Reading the interface of a minibinder against ribosomal protein uS19

The starting design is a 70-residue minibinder of three helices. It lays its long first helix across the strands and neighbouring loops of its target, small ribosomal subunit protein uS19 from Elusimicrobium minutum. Every structure and change in binding described here is computed, with nothing measured at the bench.

Target sequence: MGRSTKKGPFIDNNLLEKVQKMNTSSEKKPIKTWARACTIVPEFIGHTFMVHNGKKFLPVYITERMVGHKLGEFSFTRVFKTHGGMTKESTALK

Starting design: PEETEEQEYYRMIFPLYYQIIDSIVHYLKAMGVRPSRRNVMKMFLELYGEGMNDFQMRILDDVLEEYFSQ

Computed backbone of the complex, before any changes:
Amino acid sequence: MGRSTKKGPFIDNNLLEKVQKMNTSSEKKPIKTWARACTIVPEFIGHTFMVHNGKKFLPVYITERMVGHKLGEFSFTRVFKTHGGMTKESTALK
Amino acid sequence: PEETEEQEYYRMIFPLYYQIIDSIVHYLKAMGVRPSRRNVMKMFLELYGEGMNDFQMRILDDVLEEYFSQ
């Protein structure tokens, strides 16, 4: 009997299945998701997600350099403030 | 020479706005809407425009100019 709490890259299987199913069609509609903690995998490249930020869905187009990051890193919650309001999370575009 | 706080902010925010604009362009394409500069700016402001100051609007204009100058 196996009960384990696994620490590592989280992949939302429901989201992955939606992506795989859409890859068999010729049209890539935006995919709505709440799975902010889902790791971006290569199969996601070229898809547009609508990722919930706690308030609304924001569009996130997946590129090669995003692989390994979390979807939520690209679903920003507010306007970036100048001076004094800037966040430390700035490097999601690397 | 050390960059100013404003220059640092611009350098950090420019690529973030560029990524957002690219995501909006791809979203509009997927929805069958022409991803013109006007449509992209309209959606950007709808999604992110609350609380933007004049400096952020200038950054947005600069990013739009670069993105659509292909």
């Amino acid at each position: 009997m196996g009960r384990s709490t696994k620490k590592g890259p989280f992949i939302d299987n429901n989201l992955l299945e939606k992506v795989q199913k859409m890859n068999t069609s010729s049209e890539k509609k935006p995919i709505k998701t709440w799975a902010r903690a889902c790791t971006i995998v290569p199969e996601f490249i070229g898809h547009t997600f609508m990722v919930h930020n706690g308030k609304k869905f924001l569009p996130v187009y997946i590129t090669e350099r995003m692989v390994g990051h979390k979807l939520g890193e690209f679903s920003f919650t507010r306007v970036f403030k100048t001076h004094g309001g800037m966040t430390k999370e700035s490097t999601a575009l690397k | 020479p050390e960059e100013t706080e404003e220059q640092e902010y611009y350098r950090m925010i420019f690529p973030l706005y560029y990524q957002i604009i690219d995501s909006i362009v791809h979203y509009l394409k997927a929805m069958g809407v022409r991803p013109s500069r006007r449509n992209v700016m309209k959606m950007f402001l709808e999604l992110y425009g609350e609380g933007m100051n004049d400096f952020q609007m200038r950054i947005l204009d600069d990013v739009l100019e670069e993105y659509f100058s292909q």

On the binder's first helix, I13, L16, Y17 and I20 gather around target F80, while Y9 reaches target K81 and T82 in the same long tail. Farther along, binder S23 hydrogen-bonds to the backbone of target Y61, and binder Y27, A30 and M31 meet target P30. The second helix sets L47 and Y48 against target L58. This design is the first running best, and each variant is built on the running best of the moment.

Do E8R, L16I and Q56D make the binder–target association less stable? No, it is predicted to become more stable. Binder position 16 moves from target F80 to F76, so the branched isoleucine may fit that aromatic patch better. On the third helix, D56 gives up glutamine's hydrogen bond to the target F80 backbone and only grazes target T82, while binder position 8 has no lasting contact either way. The credit cannot be divided, and all three mutations enter the running best.

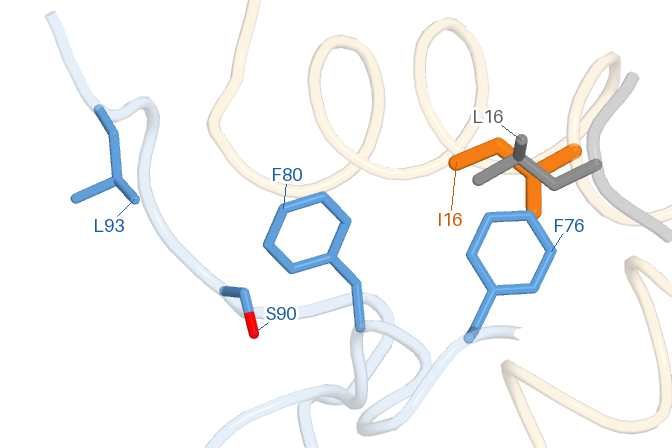
The L16I site, with the old side chain in gray, the new one in orange and target residues, including F76 and F80, in blue. In every panel, a dashed line is a polar contact in that particular model; a bond that most other predictions lack is treated as absent in the text.

Is the T4S, Q7E and Y9E variant worse at binding than the running best? No, they are predicted to be comparable. Binder Y9 lies along the target tail, bonding to the backbone of F80 and T82; glutamate instead bonds to target H83, perhaps an even trade. Binder S4 and E7 make no lasting contact, and the mutations are not kept.

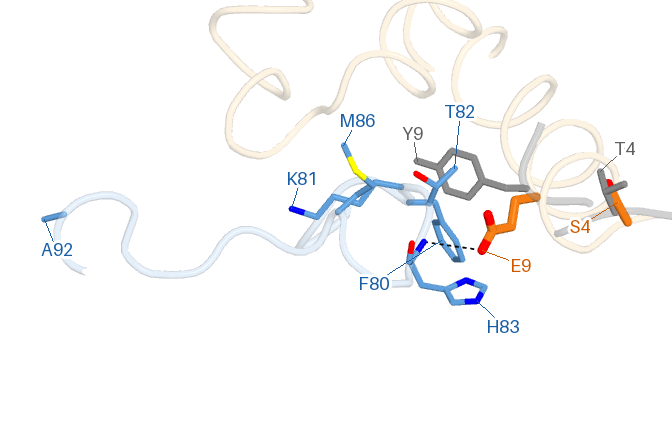
Y9E and T4S, shown with target F80, K81, T82 and H83.

Is the E3L and Q19M variant a stronger binder than the running best? No, the prediction is that it is probably weaker. Midway along the first helix, methionine keeps glutamine's contacts with target M66 and F74 and adds F76, but loses the hydrogen bond to target R65. That polar contact may be worth more than the extra packing. Binder position 3 stays off the interface.

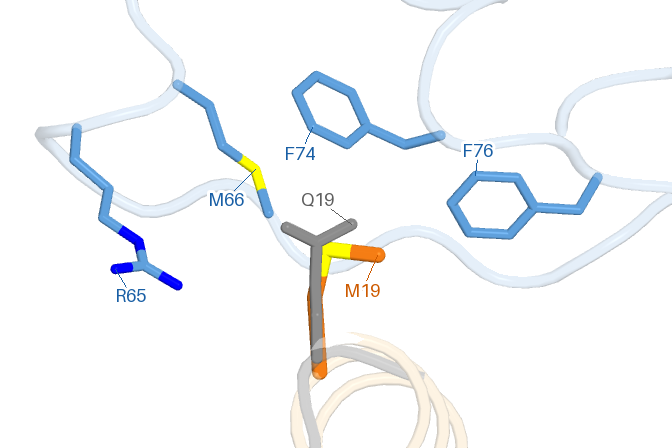
Q19M among target R65, M66, F74 and F76.

Do T4K, I13L and D22I destabilize the association? Yes, the modelled association is less stable. Binder residue 13 still rests on target F80, residue 22 still skims target Y61, and residue 4 loses only a glancing touch. These contacts explain little, although binder Y9 also lets go of target F80 and K81.

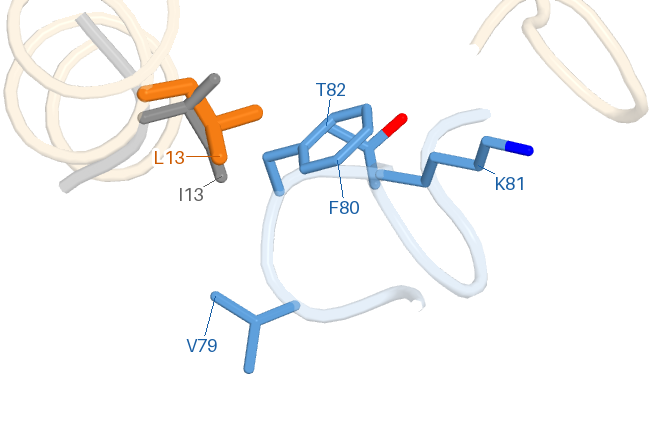
I13L beside target V79, F80, K81 and T82.

Is Y9E alone worse at binding than the running best? No, predicted binding is comparable. The binder shifts, and a salt bridge to target K81 replaces the tyrosine's broad packing and backbone hydrogen bonds. The aromatic ring appears dispensable despite its many neighbours, but without a gain the running best stands.

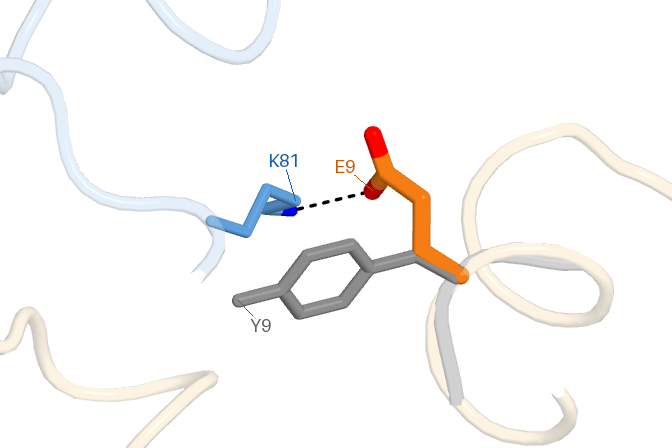
Y9E and target K81, with the old binder laid onto the new pose.

Is the Y9M and D56E variant a stronger binder? No, it is computed to be equivalent. Methionine lies against target T82, M86 and T91 without the tyrosine's hydrogen bonds, while the longer acid at binder position 56 now bonds to target T82. Gains and losses may cancel, and neither mutation is carried forward.

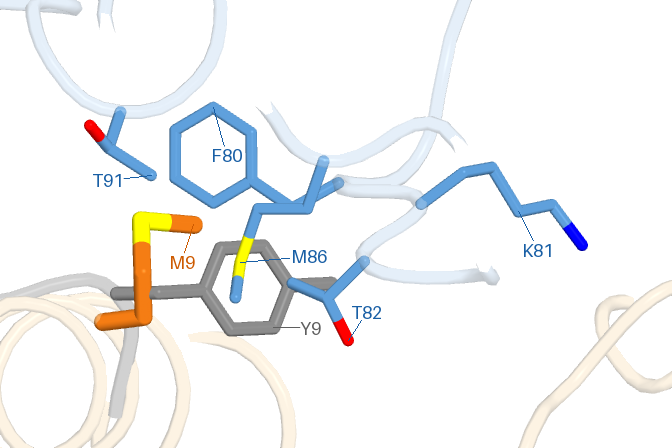
Y9M with target F80, K81, T82, M86 and T91.

Do R8E, I16L and N53D make the association less stable? Yes, predicted stability falls. The first two restore starting residues, with binder E8 off the interface and L16 touching target F80 as well as F76. In the loop before the binder's third helix, residue 53 switches its hydrogen bond from target T82 to T87. The reversions, the new loop charge or both could be responsible.

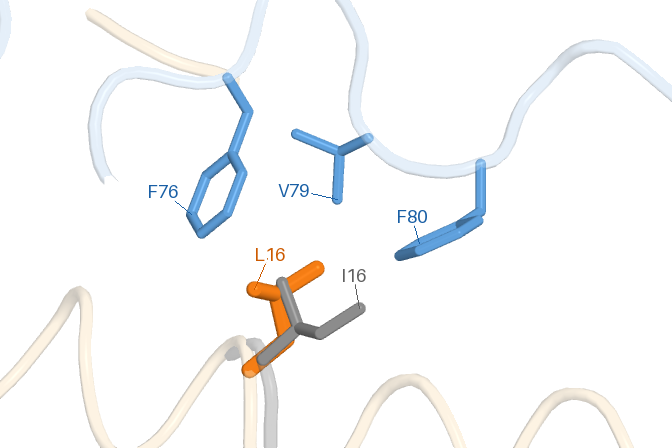
I16L next to target F76, V79 and F80.

Is the T4S, D56E and F68L variant worse at binding than the running best? Yes, it is predicted to be worse. The pose moves, and binder residue 56 goes from grazing target T82 to resting on K81. T4S and D56E have each appeared in a neutral variant, which casts suspicion on F68L. That third-helix position has no steady contact with the target, so any effect may come through the binder's own fold.

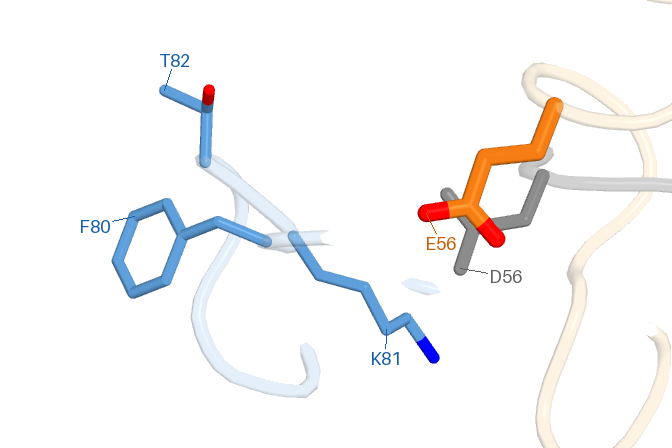
D56E near target F80, K81 and T82.

Does the E5T and F55E variant bind more strongly? No, its expected binding is equivalent. Binder E5 and F55 both lean on target M86 in the running best. Threonine instead bonds to the backbone of target E89, and binder E55 hardly reaches the target. The tail seems able to exchange one set of contacts for another, and the running best is unchanged.

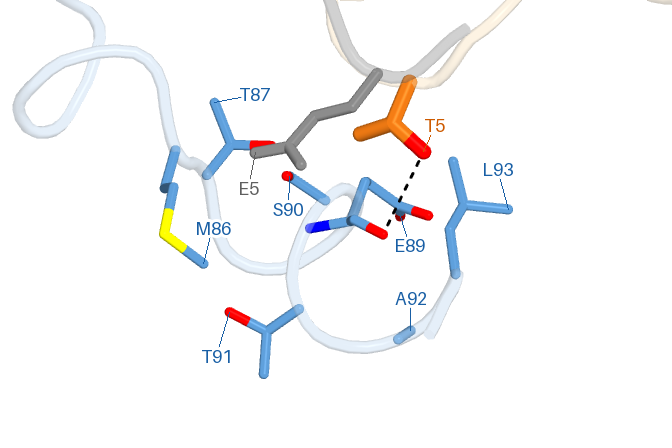
E5T with target M86, E89, S90 and L93.

Does E5W make the association less stable? Yes, the computed association is less stable. At the start of the first helix, tryptophan replaces a contact with target M86 by a hydrogen bond to target H83 and packing against H83, K88 and T91. The contacts do not explain the loss, a reminder that touching more of the target need not help.

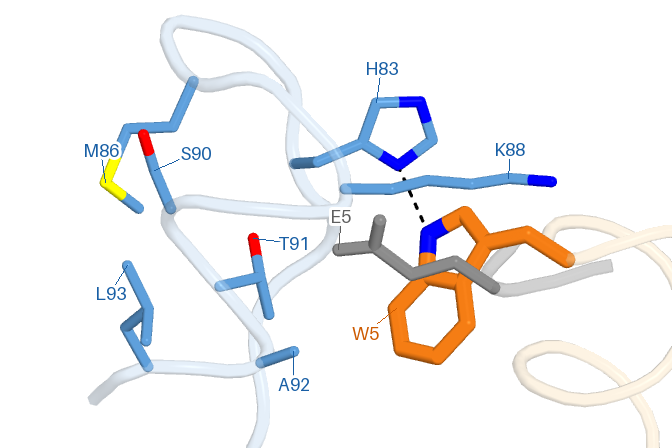
E5W with target H83, M86, K88 and T91.

Is the E6D variant worse at binding than the running best? No, the two are comparable in prediction, and binder E6 stays. The glutamate only brushes target M86 and K88, so shortening it sacrifices little. The pose shifts and binder Y9 loses its hydrogen bonds to the target backbone, again suggesting that these are expendable.

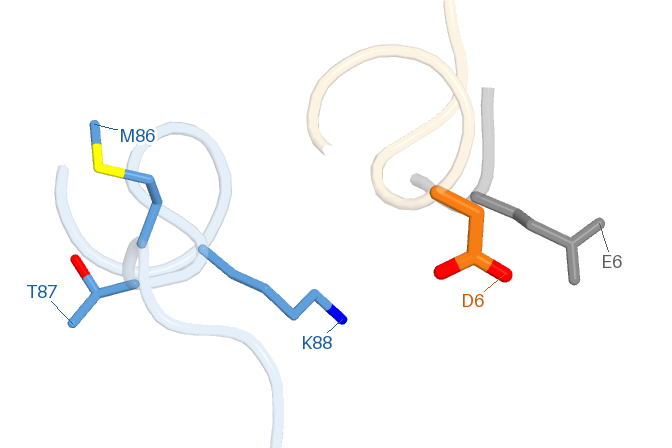
E6D shown with target M86, T87 and K88.

Is the N53D and D61Y variant a stronger binder? No, it is predicted to be weaker. Binder residue 53 trades its hydrogen bond with target T82 for one with H83, while position 61 on the third helix remains out of contact. Binder R8 also comes close to target K88, and binder Q19 loses its bond to target R65. Repulsion between the positive charges and the lost bond may both contribute.

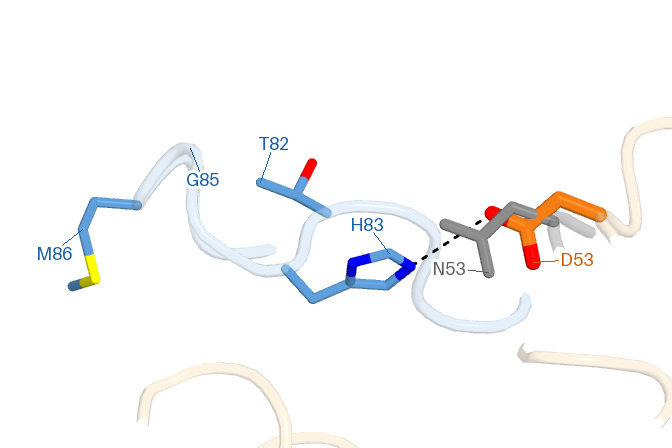
N53D beside target T82, H83, G85 and M86.

Do T4F, H26M and N53I loosen the association? Yes, it is modelled as less stable. Isoleucine cannot make asparagine's side-chain hydrogen bond to target T82 and settles on target F80 in a shifted pose. Binder M26 touches target Y61 as histidine does, though without a ring to set against the tyrosine, and binder F4 finds no steady partner. No single cause is isolated.

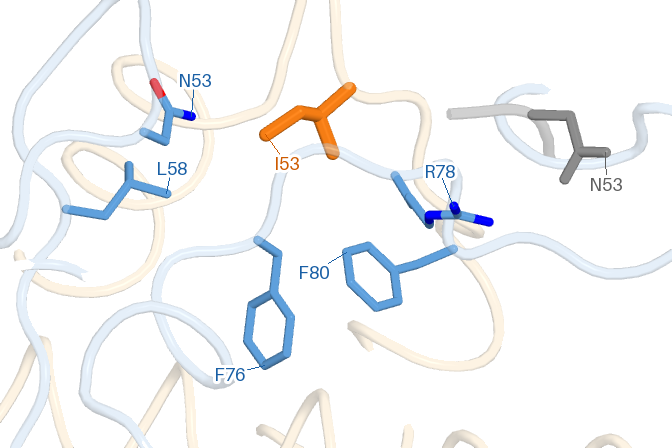
N53I with target L58, F76, R78 and F80, the old binder laid onto the new pose.

Is the T4E, G51D and N53D variant worse at binding? Yes, its predicted binding is worse. The binder shifts, with D53 resting on target T82 and bonding to H83, while binder D51 and E4 offer little or no contact. Every variant so far that replaces binder N53 has lost ground, which suggests that the neutral amide suits this loop, although it is never changed alone.

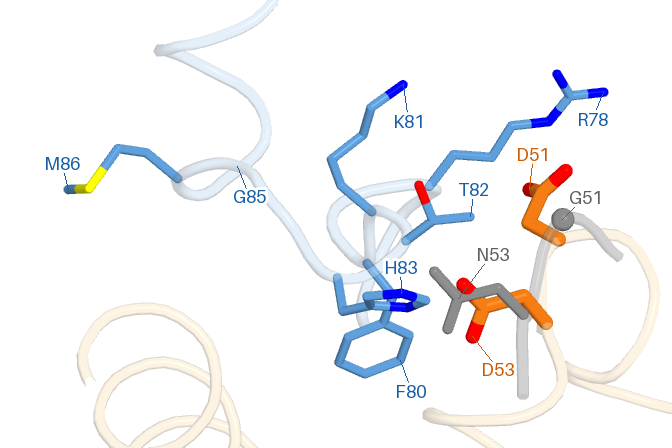
N53D and G51D with target R78, F80, T82 and H83.

Is the A30L variant a stronger binder than the running best? Yes, it is predicted to be stronger. Near the end of the first helix, alanine reaches only target P30, whereas leucine also reaches target K28, K29 and T48. The larger nonpolar side chain plausibly fills spare room against the proline ring and the hydrocarbon parts of the lysines. This mutation acts alone, so it earns the credit and joins the running best.

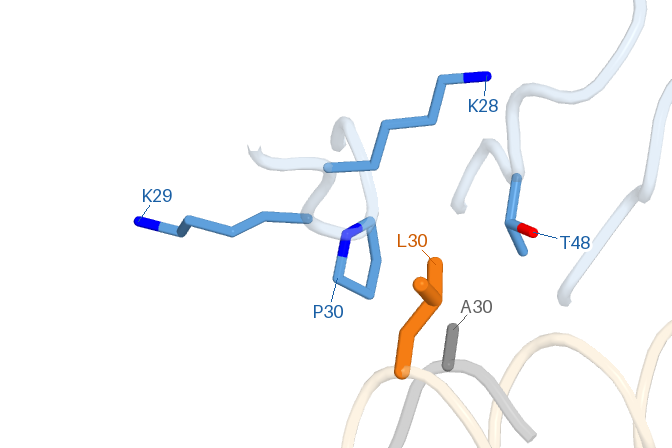
A30L with target K28, K29, P30 and T48.

Do E5H, L30V and L47M make the association less stable? Yes, predicted stability drops sharply. The shorter valine loses target K28 and T48, probably undoing part of leucine's benefit. Binder H5 gains a hydrogen bond to target H83, and binder M47 preserves the contacts with target K56, L58 and P59. A flexible methionine might fit that strand less snugly, but the contacts alone do not account for so large a fall.

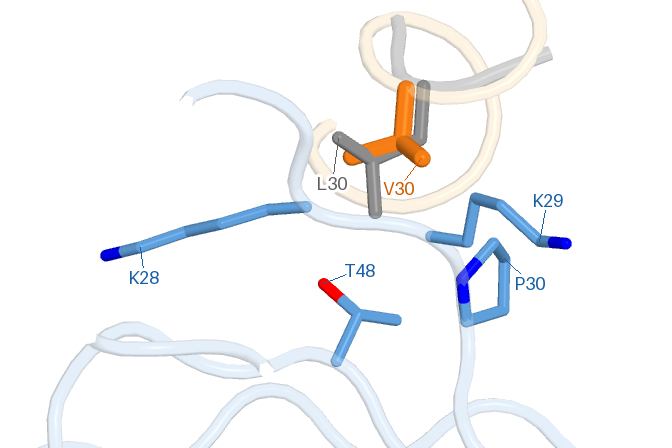
L30V with target K28, K29, P30 and T48.

Is the Y9Q and I20R variant worse at binding than the running best? No, it is predicted to be better. Where binder I20 simply leans on target F76, arginine hydrogen-bonds to the backbone of target F76 and T77, and the pose shifts. Its long side chain ends in donors well suited to a loop's exposed carbonyls. Binder residue 9 moves from target T82 to K81. Earlier variants at position 9 are neutral, so arginine is the likelier cause, though it is not tested alone. Both mutations are carried forward.

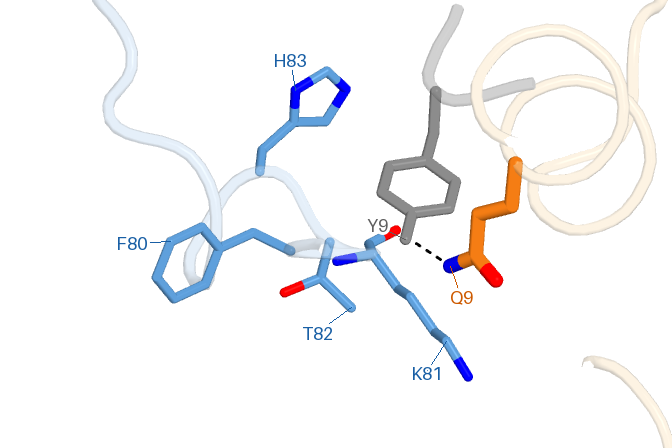
Y9Q near target F80, K81, T82 and H83.

Is the R20F and H26M variant a stronger binder? No, it is computed to be far weaker. Phenylalanine lies against target F76 and V79 but cannot supply arginine's hydrogen bonds, and binder I16 loses its contact with target F76. Binder M26 remains on target Y61. The result fits a preference for hydrogen-bond donors at position 20, although H26M, present in an earlier weaker variant too, may share the blame.

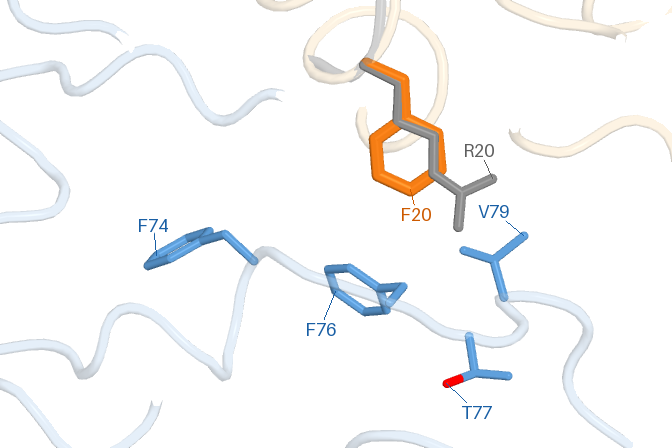
R20F among target F74, F76, T77 and V79.

Do R20H, S23R and H26W make the association less stable? Yes, it is predicted to be far less stable, and the running best stands. The binder cannot be placed reliably, so there are no new contacts to read. Histidine may be too short to reach the target F76 and T77 backbone, and the bulky residues at binder positions 23 and 26 may crowd the target strand from P59 to Y61.

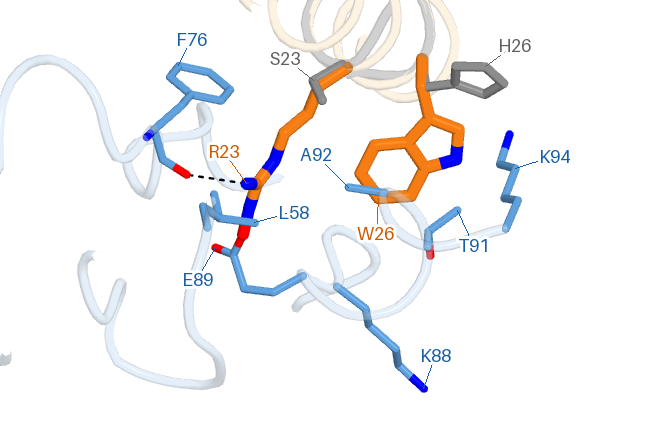
S23R and H26W with target residues including L58 and F76, the old binder laid onto the new pose.

The best design overall carries E8R, Y9Q, L16I, I20R, A30L and Q56D. It is predicted to bind far better than the start, with a confidently modelled interface.

Final design: PEETEEQRQYRMIFPIYYQRIDSIVHYLKLMGVRPSRRNVMKMFLELYGEGMNDFDMRILDDVLEEYFSQ

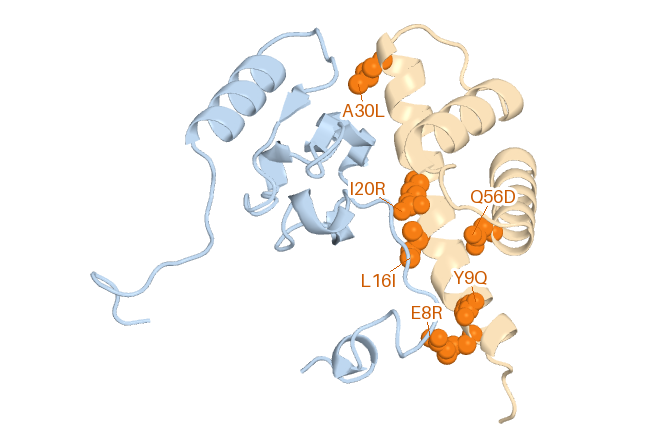
The whole final complex, with the target in pale blue, the binder in pale orange and side chains that differ from the start as orange spheres.

The predictions favor a binder whose first helix carries most of the interface. The clearest preference is for a sizeable nonpolar residue, leucine, at position 30 against target K28, K29 and P30. With support only from combined mutations, they also favor arginine at 20 to bond with the target F76 and T77 backbone, isoleucine at 16 against target F76 and V79, and probably glutamine at 19 beside target M66. Along the target strands, the best design keeps a small S23, the rings of H26 and Y27, and L47 and Y48 from the second helix. Its D56 forms a salt bridge with target K81, while position 9 accepts several kinds of side chain.

The predictions argue against shrinking binder residue 30, putting a ring in place of R20, or crowding positions 23 and 26, and they counsel caution in replacing binder H26, L47 or N53, all judged from combined mutations. They give no reward for simply adding contacts with the far end of the target's tail, where tryptophan at binder position 5 touches more and is predicted to bind less well.